The site posed a problem of mixed chemistry: a largely helical surface where valines, alanines, a proline and a phenylalanine lay among polar side chains and exposed backbone. A binder had to cover the nonpolar parts without stranding the polar ones. The target was a helix-turn-helix conjugative transposon-like domain-containing protein from Oscillospiraceae, possibly a single domain of it, and the binder was an antibody Fv. All structures and binding effects were predicted by computation, and none was measured.

Target: MKATYRKVALPPFPVIAAAVNGDPDAVARVVRHYSGYMAVLSMRLSCGSLGSFQFQLDYDLYQRLESKLVAVIFQFHLD

Starting Fv: VH: DVQLQESGPGLVKPSQSLSLTCTVTGYSITSGSDYNWIRQFPGNKLEWMGYIRSSGGTNYNPSLKSRISITRDTSKNQFFLQLNSVTTEDTATYYCAITKGDFSYWGQGTLVTVSA VL: DIVLTQSPTIMSVSPGEKVTLTCSASSSLTKYAIYWYQQKPGSSPKVWIYSASNLVSGVPARFSGSGSGTSYSLTISSMEAEDAASYFCLQNTNHLYTFGGGTKLELK

Predicted structure:
């Protein structure tokens, strides 16, 4: 089962503008803003060696989502 | 696609000013990126000199701040380096570069020798 | 100012070996400030890794980047002849770009 989690809308415009221009602290702030959403999307149901089931954070999936978020930030266009 | 070409004199005398032009094709210098000058010394050490942004705002390496000016001409899609009061220690290969988070485009570089 | 230290200046590695290049910062940095550049003789530098761990499009999958705080690394899982080049780390904190001194990676 996958729970959907949504954050409040976009970060403040000045933060987005700085992140799009490559400001590393602004990028970090945008990533942090969406970190809960990415964590929810990275939860996987796994089966233990004794047949038990539990939700675990798939760190590889989380890292791939974070990397894609960073790539998308730099593709975002502000006029 | 995107090409950058450095141009200017390859030989400059000490105490004079070094002036270089970066001509950009396939990318507008009004786009939101950093438009940089970087130099590489004999021995391969790289030094970022400064940039101009699409807004016209500049940032300079503090070690050069008293001698450097970066400007642009958006109608010609060019940006420029001026380095004043050069010495033999300014001998280097000079690159122009467009950088943004996930990419960079660099010129081929031009060697500038400072010699009496 | 932030200083990036890369040591050793030259590293020789046999084909197929795992390579780890290191970059130490004088103060703690966000990984989003960290880049790696590759430069071959006669060519300009090319950005190779951005945000410490993101590969630029076209970079072979044998490359990876990692690190946090003051310690960052570039890893090649299996050295190939075309990987012989100079590698520079770079940071862009506070609107200032600083390059490391570079490591020349040679094929043994």
């Amino acid at each position: 089962m996958k729970a959907t989690y949504r954050k409040v809308a976009l970060p403040p415009f000045p933060v987005i503008a700085a992140a799009v221009n490559g400001d590393p602290d602004a990028v970090a702030r945008v990533v942090r803003h969406y970190s809960g959403y990415m964590a929810v999307l990275s939860m996987r149901l796994s089966c233990g060696s004794l047949g038990s089931f539990q939700f675990q954070l798939d760190y590889d999936l989380y890292q791939r989502l974070e990397s894609k978020l960073v790539a998308v930030i730099f593709q975002f266009h502000l006029d | 696609d995107v090409q950058l070409q450095e141009s200017g004199p390859g030989l400059v005398k000490p105490s004079q000013s070094l002036s270089l032009t970066c001509t950009v094709t396939g990318y507008s210098i009004t786009s939101g990126s950093d438009y940089n000058w970087i130099r590489q010394f004999p021995g391969n050490k790289l030094e970022w000199m400064g940039y101009i942004r699409s807004s016209g705002g500049t940032n300079y390496n503090p070690s050069l701040k008293s001698r450097i000016s970066i400007t642009r001409d958006t109608s010609k899609n060019q940006f420029f380096l001026q380095l004043n009061s050069v010495t033999t220690e300014d001998t280097a290969t000079y690159y122009c570069a467009i950088t943004k988070g996930d990419f960079s485009y660099w010129g081929q570089g031009t060697l500038v020798t400072v010699s009496a | 100012d932030i200083v990036l230290t890369q040591s050793p200046t030259i590293m020789s590695v046999s084909p197929g070996e795992k390579v780890t290049l290191t970059c130490s910062a004088s103060s703690s940095l966000t990984k989003y400030a960290i880049y790696w550049y590759q430069q071959k003789p006669g060519s300009s530098p090319k950005v190779w890794i951005y945000s410490a761990s993101n590969l630029v499009s076209g970079v072979p999958a044998r490359f990876s980047g990692s690190g946090s705080g003051t310690s960052y690394s570039l890893t090649i899982s299996s050295m190939e002849a075309e990987d012989a080049a100079s590698y520079f780390c770079l940071q862009n904190t506070n609107h200032l770009y600083t390059f490391g001194g570079g490591t020349k990676l040679e094929l043994k």

Numbering runs sequentially along each chain. Antibody residues are marked heavy or light, and unmarked residues belong to the target. Each design was built on and compared with the reference, the best design so far, initially the starting Fv.

## Design 1

Heavy D102S+F103Y changed neighbours in CDR-H3. Heavy D102 had rested against F74, while heavy F103 had no steady contact. The pair was expected to make a stronger binder and became the reference. Heavy S102 kept the F74 contact, and heavy Y103 grazed F74 and Q75. Heavy D34 and the heavy G101 backbone gained hydrogen bonds to N21, though heavy K100 loosened from V20. Removing a charge beside a phenyl ring may have helped, but neither mutation was tested alone.

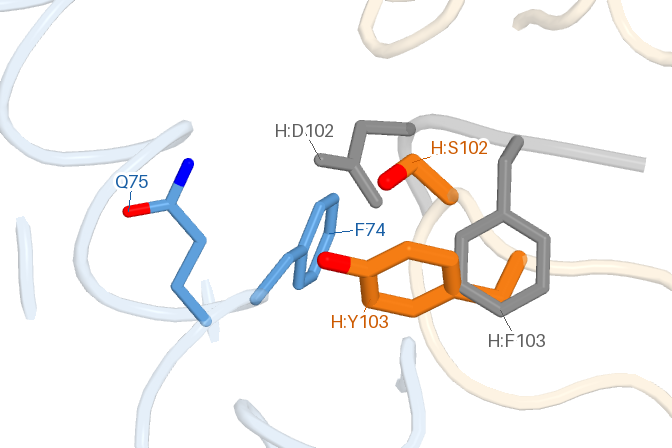
Heavy D102S+F103Y near F74 and Q75, with old side chains gray, new ones orange and target residues blue. Only one of the repeated predictions is pictured each time, with dashes for its possible hydrogen bonds; some don't hold up in repeat predictions, and the text doesn't count them.

## Design 2

Heavy G101W was combined with light T30I+Y32V+S51D. Heavy G101 had bonded to the N21 backbone, light T30 had touched P24, and light S51 had brushed V70 and F74. Light Y32 had covered a nonpolar patch of P24, V27, A28, V31 and V70 while hydrogen-bonding to E66. A far weaker binder was expected. No reliable pose emerged, and blame could not be divided among the mutations.

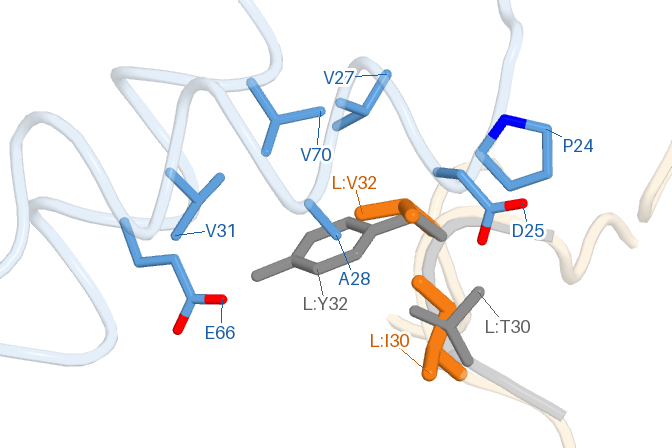
Light Y32V+T30I overlaid on the reference pose, near P24, V27, V31 and V70.

## Design 3

Light Y32E alone replaced the tyrosine on that patch. This design was expected to bind far more weakly and could not be placed with confidence. A carboxylate would probably be poorly hydrated among those nonpolar side chains and repelled by E66.

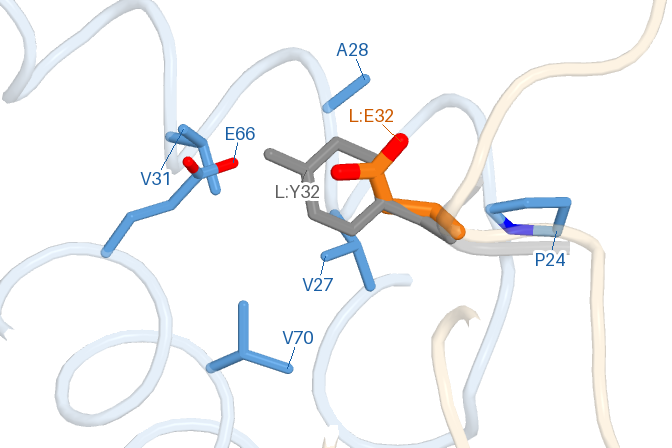
Light Y32E overlaid on the reference pose, near V27, V31, E66 and V70.

## Design 4

Heavy G32L added a side chain in CDR-H1, where glycine had only skimmed N21. The expectation was a stronger binder, and this became the reference. The leucine lay against A17 and N21, probably covering surface that glycine could not reach.

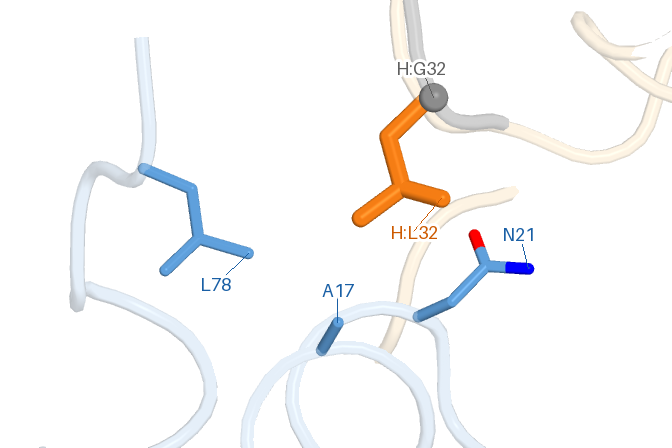
Heavy G32L beside A17, N21 and L78.

## Design 5

Light Y32M exchanged the ring on the nonpolar patch for a flexible chain. The result was expected to be a much weaker binder. Methionine reached the same residues, but the E66 hydrogen bond disappeared and the pose shifted. Hydrophobicity alone was apparently insufficient.

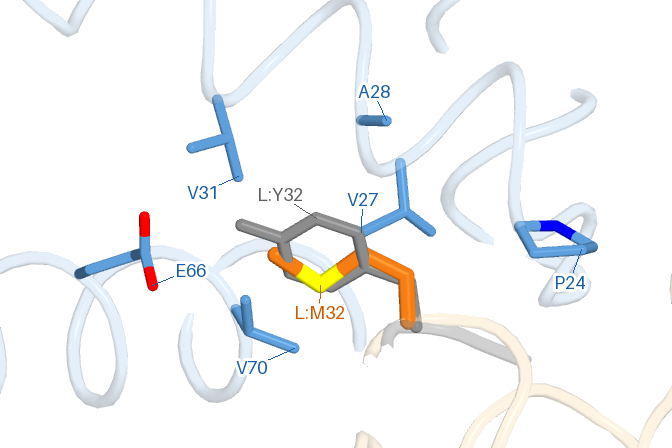
Light Y32M among P24, V27, A28, V31, E66 and V70.

## Design 6

Light Y50D+N54D introduced two acids. Framework residue light Y50 had lain across V70, A71 and F74, and light N54 had hydrogen-bonded to the side chain and backbone of S67. Far weaker binding was expected, with no dependable pose. Losing aromatic cover, losing an amide donor or adding charge near E66 could each have contributed.

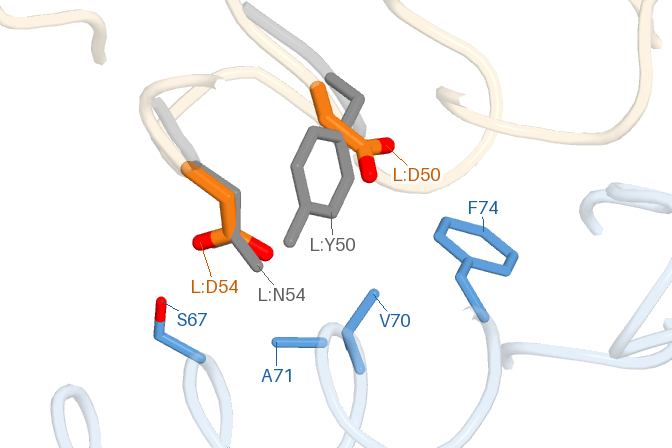
Light Y50D+N54D overlaid on the reference pose, near S67, V70, A71 and F74.

## Design 7

Heavy T99H+K100M came with light Y32L+N54I. Both heavy residues had grazed N21, the lysine also V20, while the light residues had held the nonpolar patch and S67. The combination was expected to be a far weaker binder and found no convincing pose. Leucine lacked the flat ring and isoleucine could not hydrogen-bond through its side chain, both plausible costs.

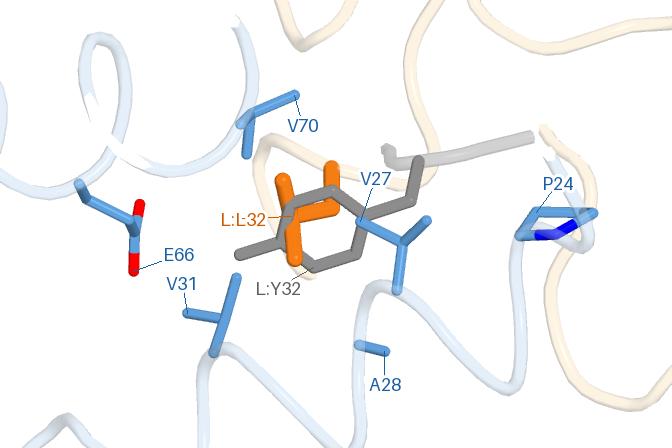
Light Y32L with P24, V27, A28, V31, E66 and V70.

## Design 8

Heavy L32N+K100L accompanied light Y32W+T93I. Heavy L32 had contacted A17 and N21, and light Y32 its patch. Heavy K100 had been marginally in touch with V20 and N21, as had light T93 with P24. A much weaker binder was the prediction, without a trustworthy pose. Tryptophan may have been too bulky, though the other mutations left that uncertain.

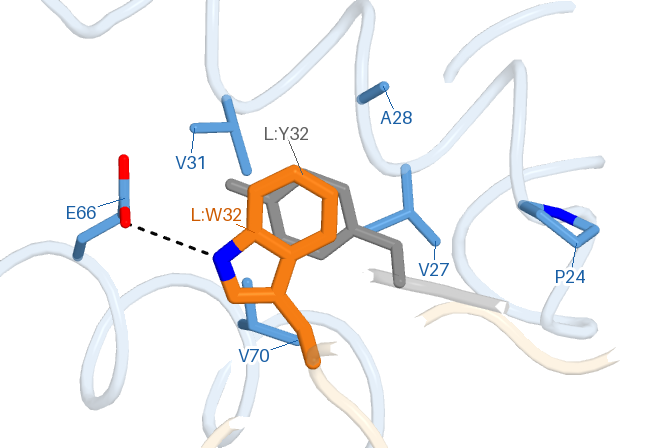
Light Y32W with P24, V27, A28, V31, E66 and V70.

## Design 9

Heavy S33L+G101L joined light T30M+Y32Q. Heavy S33 had brushed N21 and heavy G101 had bonded to its backbone; light T30 and Y32 had shared P24. This set was expected to bind far more weakly, and its placement was unresolved. A polar amide on the patch or crowding at the glycine might have been responsible.

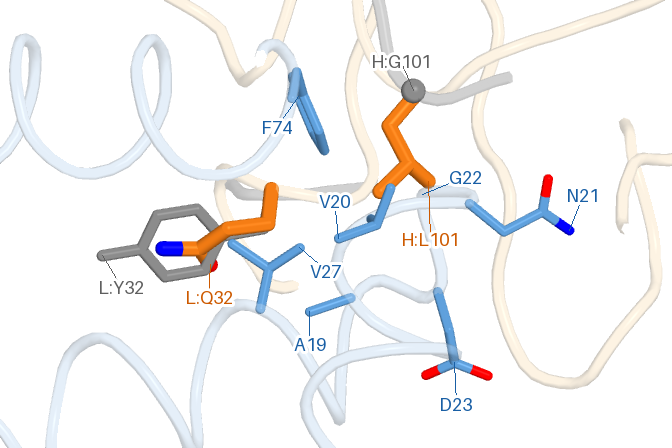
Light Y32Q and heavy G101L overlaid on the reference pose, with V20, N21, V27 and F74.

## Design 10

Light Y32F removed only the hydroxyl that had bonded to E66. The design was expected to be an equally strong binder, and the reference stayed. Phenylalanine retained all the nonpolar contacts, suggesting that the ring mattered and its hydrogen bond was dispensable.

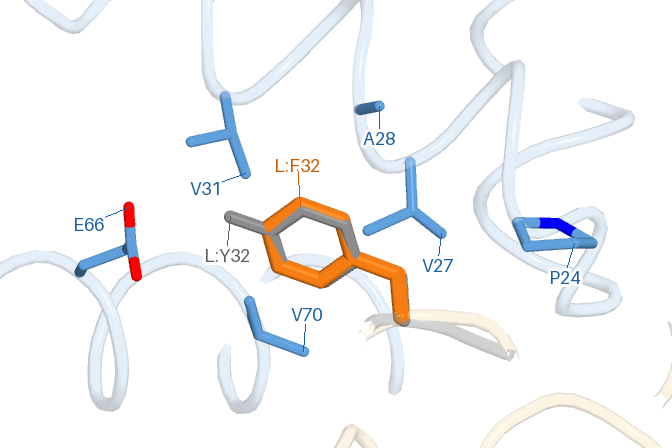
Light Y32F among P24, V27, A28, V31, E66 and V70.

## Design 11

Light Y32H+H95F altered the ring on the patch and a CDR-L3 histidine that had scarcely reached D23. Expected binding was far weaker, and no credible pose was found. The smaller, more polar imidazole probably suited the valines poorly, although light H95F was not tested separately.

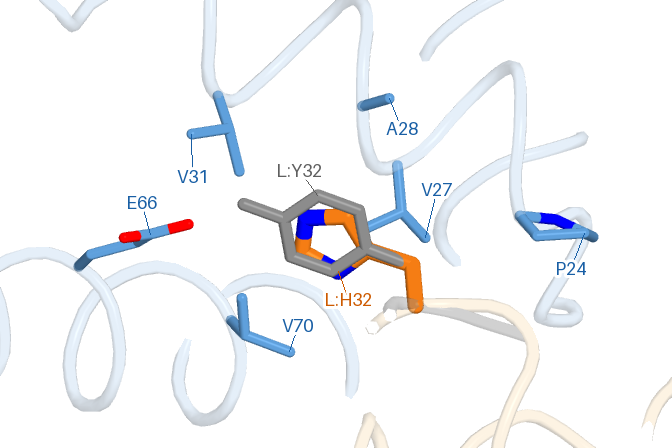
Light Y32H overlaid on the reference pose, near P24, V27, V31 and V70.

## Design 12

Heavy Y103P replaced a tyrosine that had only skimmed F74 and Q75. It was expected to yield a far weaker binder. Proline made no steady contact, heavy S102 left F74, and heavy D34 and G101 lost their bonds to N21. Its constrained backbone probably reshaped CDR-H3, spreading the damage.

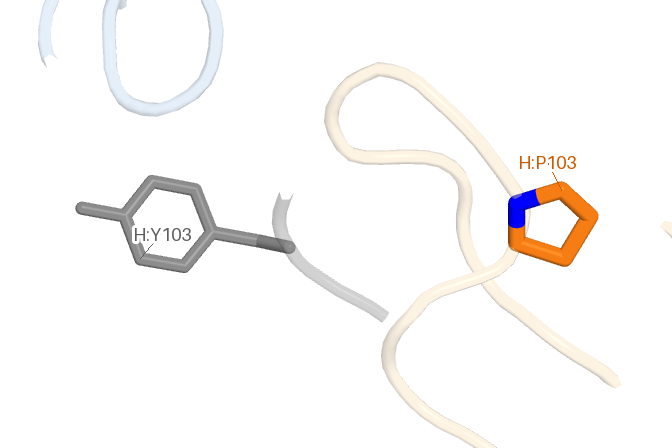
Heavy Y103P with the old binder overlaid on the new pose and no target residue close enough to draw.

## Design 13

Heavy S33Q was paired with light T30Y. The serine had brushed N21, and the threonine had touched P24. A weaker binder was expected. Light Y30 reached P24, D25 and A28, but heavy Q33 had no steady partner, and the heavy G101 bond to N21 and heavy S102 contact with F74 vanished. The wider light-chain contact apparently did not repay those losses.

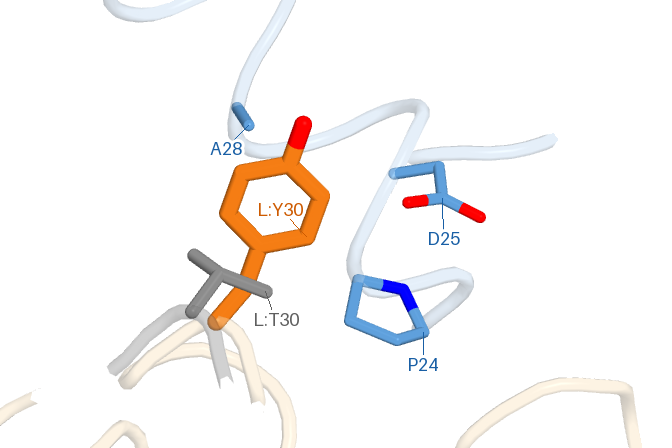
Light T30Y beside P24, D25 and A28.

## Design 14

Heavy S31T+Y103W came with light S51N+H95G. All had made only glancing contacts: heavy S31 with D79, heavy Y103 with F74 and Q75, light S51 with V70 and F74, and light H95 with D23. Together they were expected to give a much weaker binder. Heavy W103 and light N51 remained marginal, and the other two lost touch. Light Y32 also lost V70, light N54 its packing on S67, and light N92 its bond to the G22 backbone, suggesting that peripheral residues helped seat the central ones.

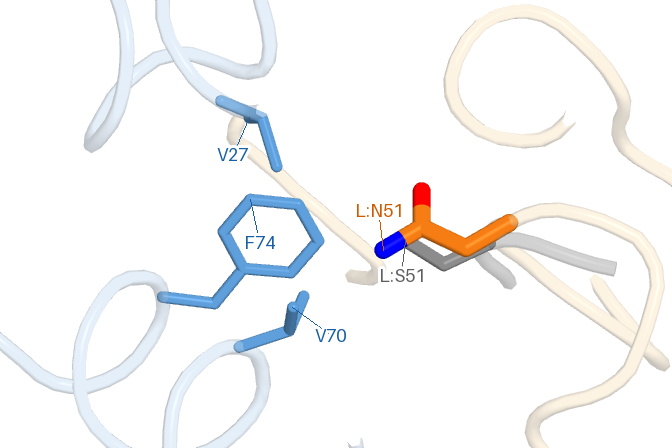
Light S51N near V27, V70 and F74.

## Design 15

Heavy R53Q and light Y32K replaced an arginine grazing N21 and the tyrosine on the patch. The prediction was a far weaker binder with no well-defined pose. Lysine might have paired with E66, but losing the ring and placing charge among valines probably cost more. The heavy mutation's share was unknown.

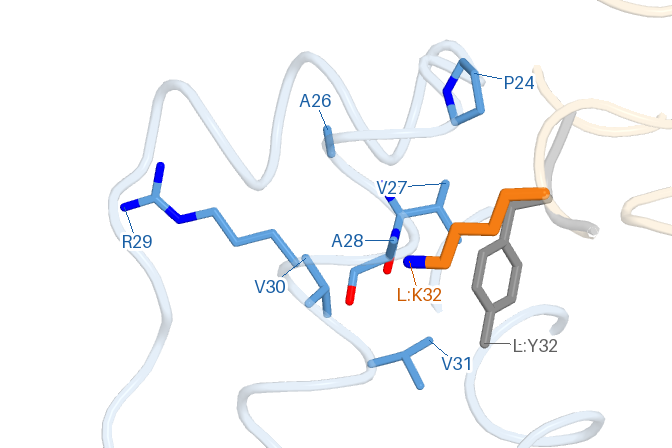
Light Y32K overlaid on the reference pose, near P24, V27, A28 and V31.

## Design 16

Heavy L32N+D34N+K100R was combined with light Y32F. Heavy L32 had contacted A17 and N21, heavy D34 had bonded to N21, heavy K100 had grazed V20 and N21, and light Y32 had covered the patch. This design was expected to be a stronger binder and became the reference.

Heavy N32 hydrogen-bonded to the A17 backbone, and heavy N34 kept the N21 bond. Heavy R100 lay on V20 and bonded to the backbone of F74 and F76, an arrangement suited to arginine's long stem and multiple donors. Heavy Y103 settled onto F74, and light F32 kept the patch. Since light Y32F alone had been neutral, the gain probably came from the heavy mutations, whose separate effects were unresolved.

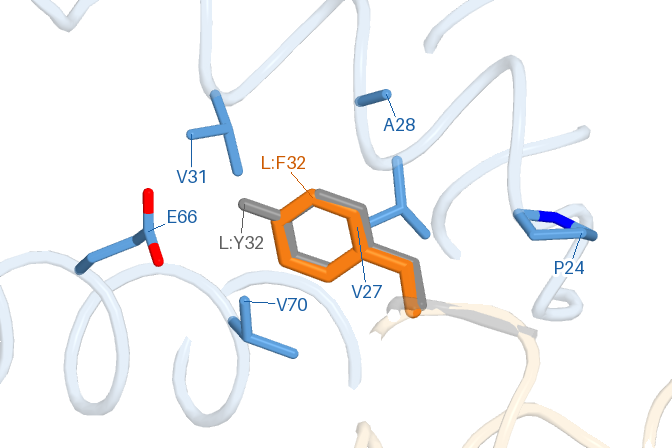
Light Y32F against P24, V27, A28, V31, E66 and V70.

## Design 17

Heavy S102E put an acid where serine had touched F74. It was expected to be a weaker binder. Glutamate still contacted F74, but heavy Y103 no longer packed there. As in design 1, the version without a negative charge beside this ring fared better, perhaps because a carboxylate was costly to shield from water.

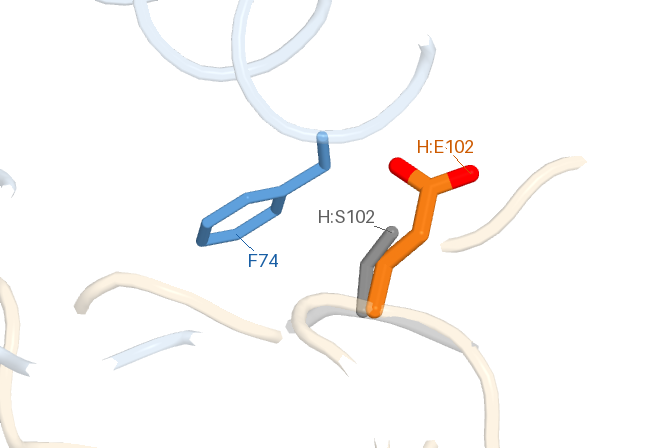
Heavy S102E beside F74.

## What the target favored

Design 16 was the best overall, expected to be a far stronger binder than the starting Fv, with moderate confidence in its modelled interface. It carried heavy G32N+D34N+K100R+D102S+F103Y and light Y32F.

Final Fv: VH: DVQLQESGPGLVKPSQSLSLTCTVTGYSITSNSNYNWIRQFPGNKLEWMGYIRSSGGTNYNPSLKSRISITRDTSKNQFFLQLNSVTTEDTATYYCAITRGSYSYWGQGTLVTVSA VL: DIVLTQSPTIMSVSPGEKVTLTCSASSSLTKFAIYWYQQKPGSSPKVWIYSASNLVSGVPARFSGSGSGTSYSLTISSMEAEDAASYFCLQNTNHLYTFGGGTKLELK

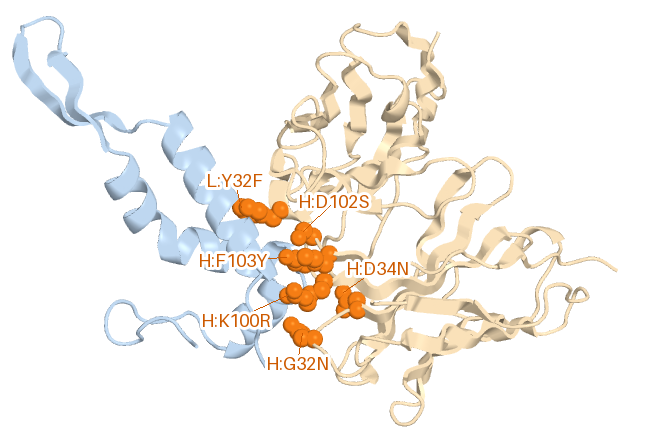
The final complex, with the target pale blue, the binder pale orange and side chains differing from the start as orange spheres.

The predictions favored phenylalanine or tyrosine at light 32, covering P24, V27, A28, V31 and V70. Around it, the best design retained aromatic light Y50 on V70, A71 and F74, positive light K31 at E66 and Q63, and the amides of light N54 and N92 at S67 and G22.

On the heavy chain, they favored hydrogen-bonding groups: asparagines at 32 and 34 for A17 and N21, the glycine backbone at 101 for N21, and arginine at 100 for the backbone of F74 and F76. Small, neutral heavy S102 and aromatic heavy Y103 suited the F74 ring.

The predictions argued against charged or flexible replacements at light 32, acids at heavy 102 or jointly at light 50 and 54, and proline at heavy 103.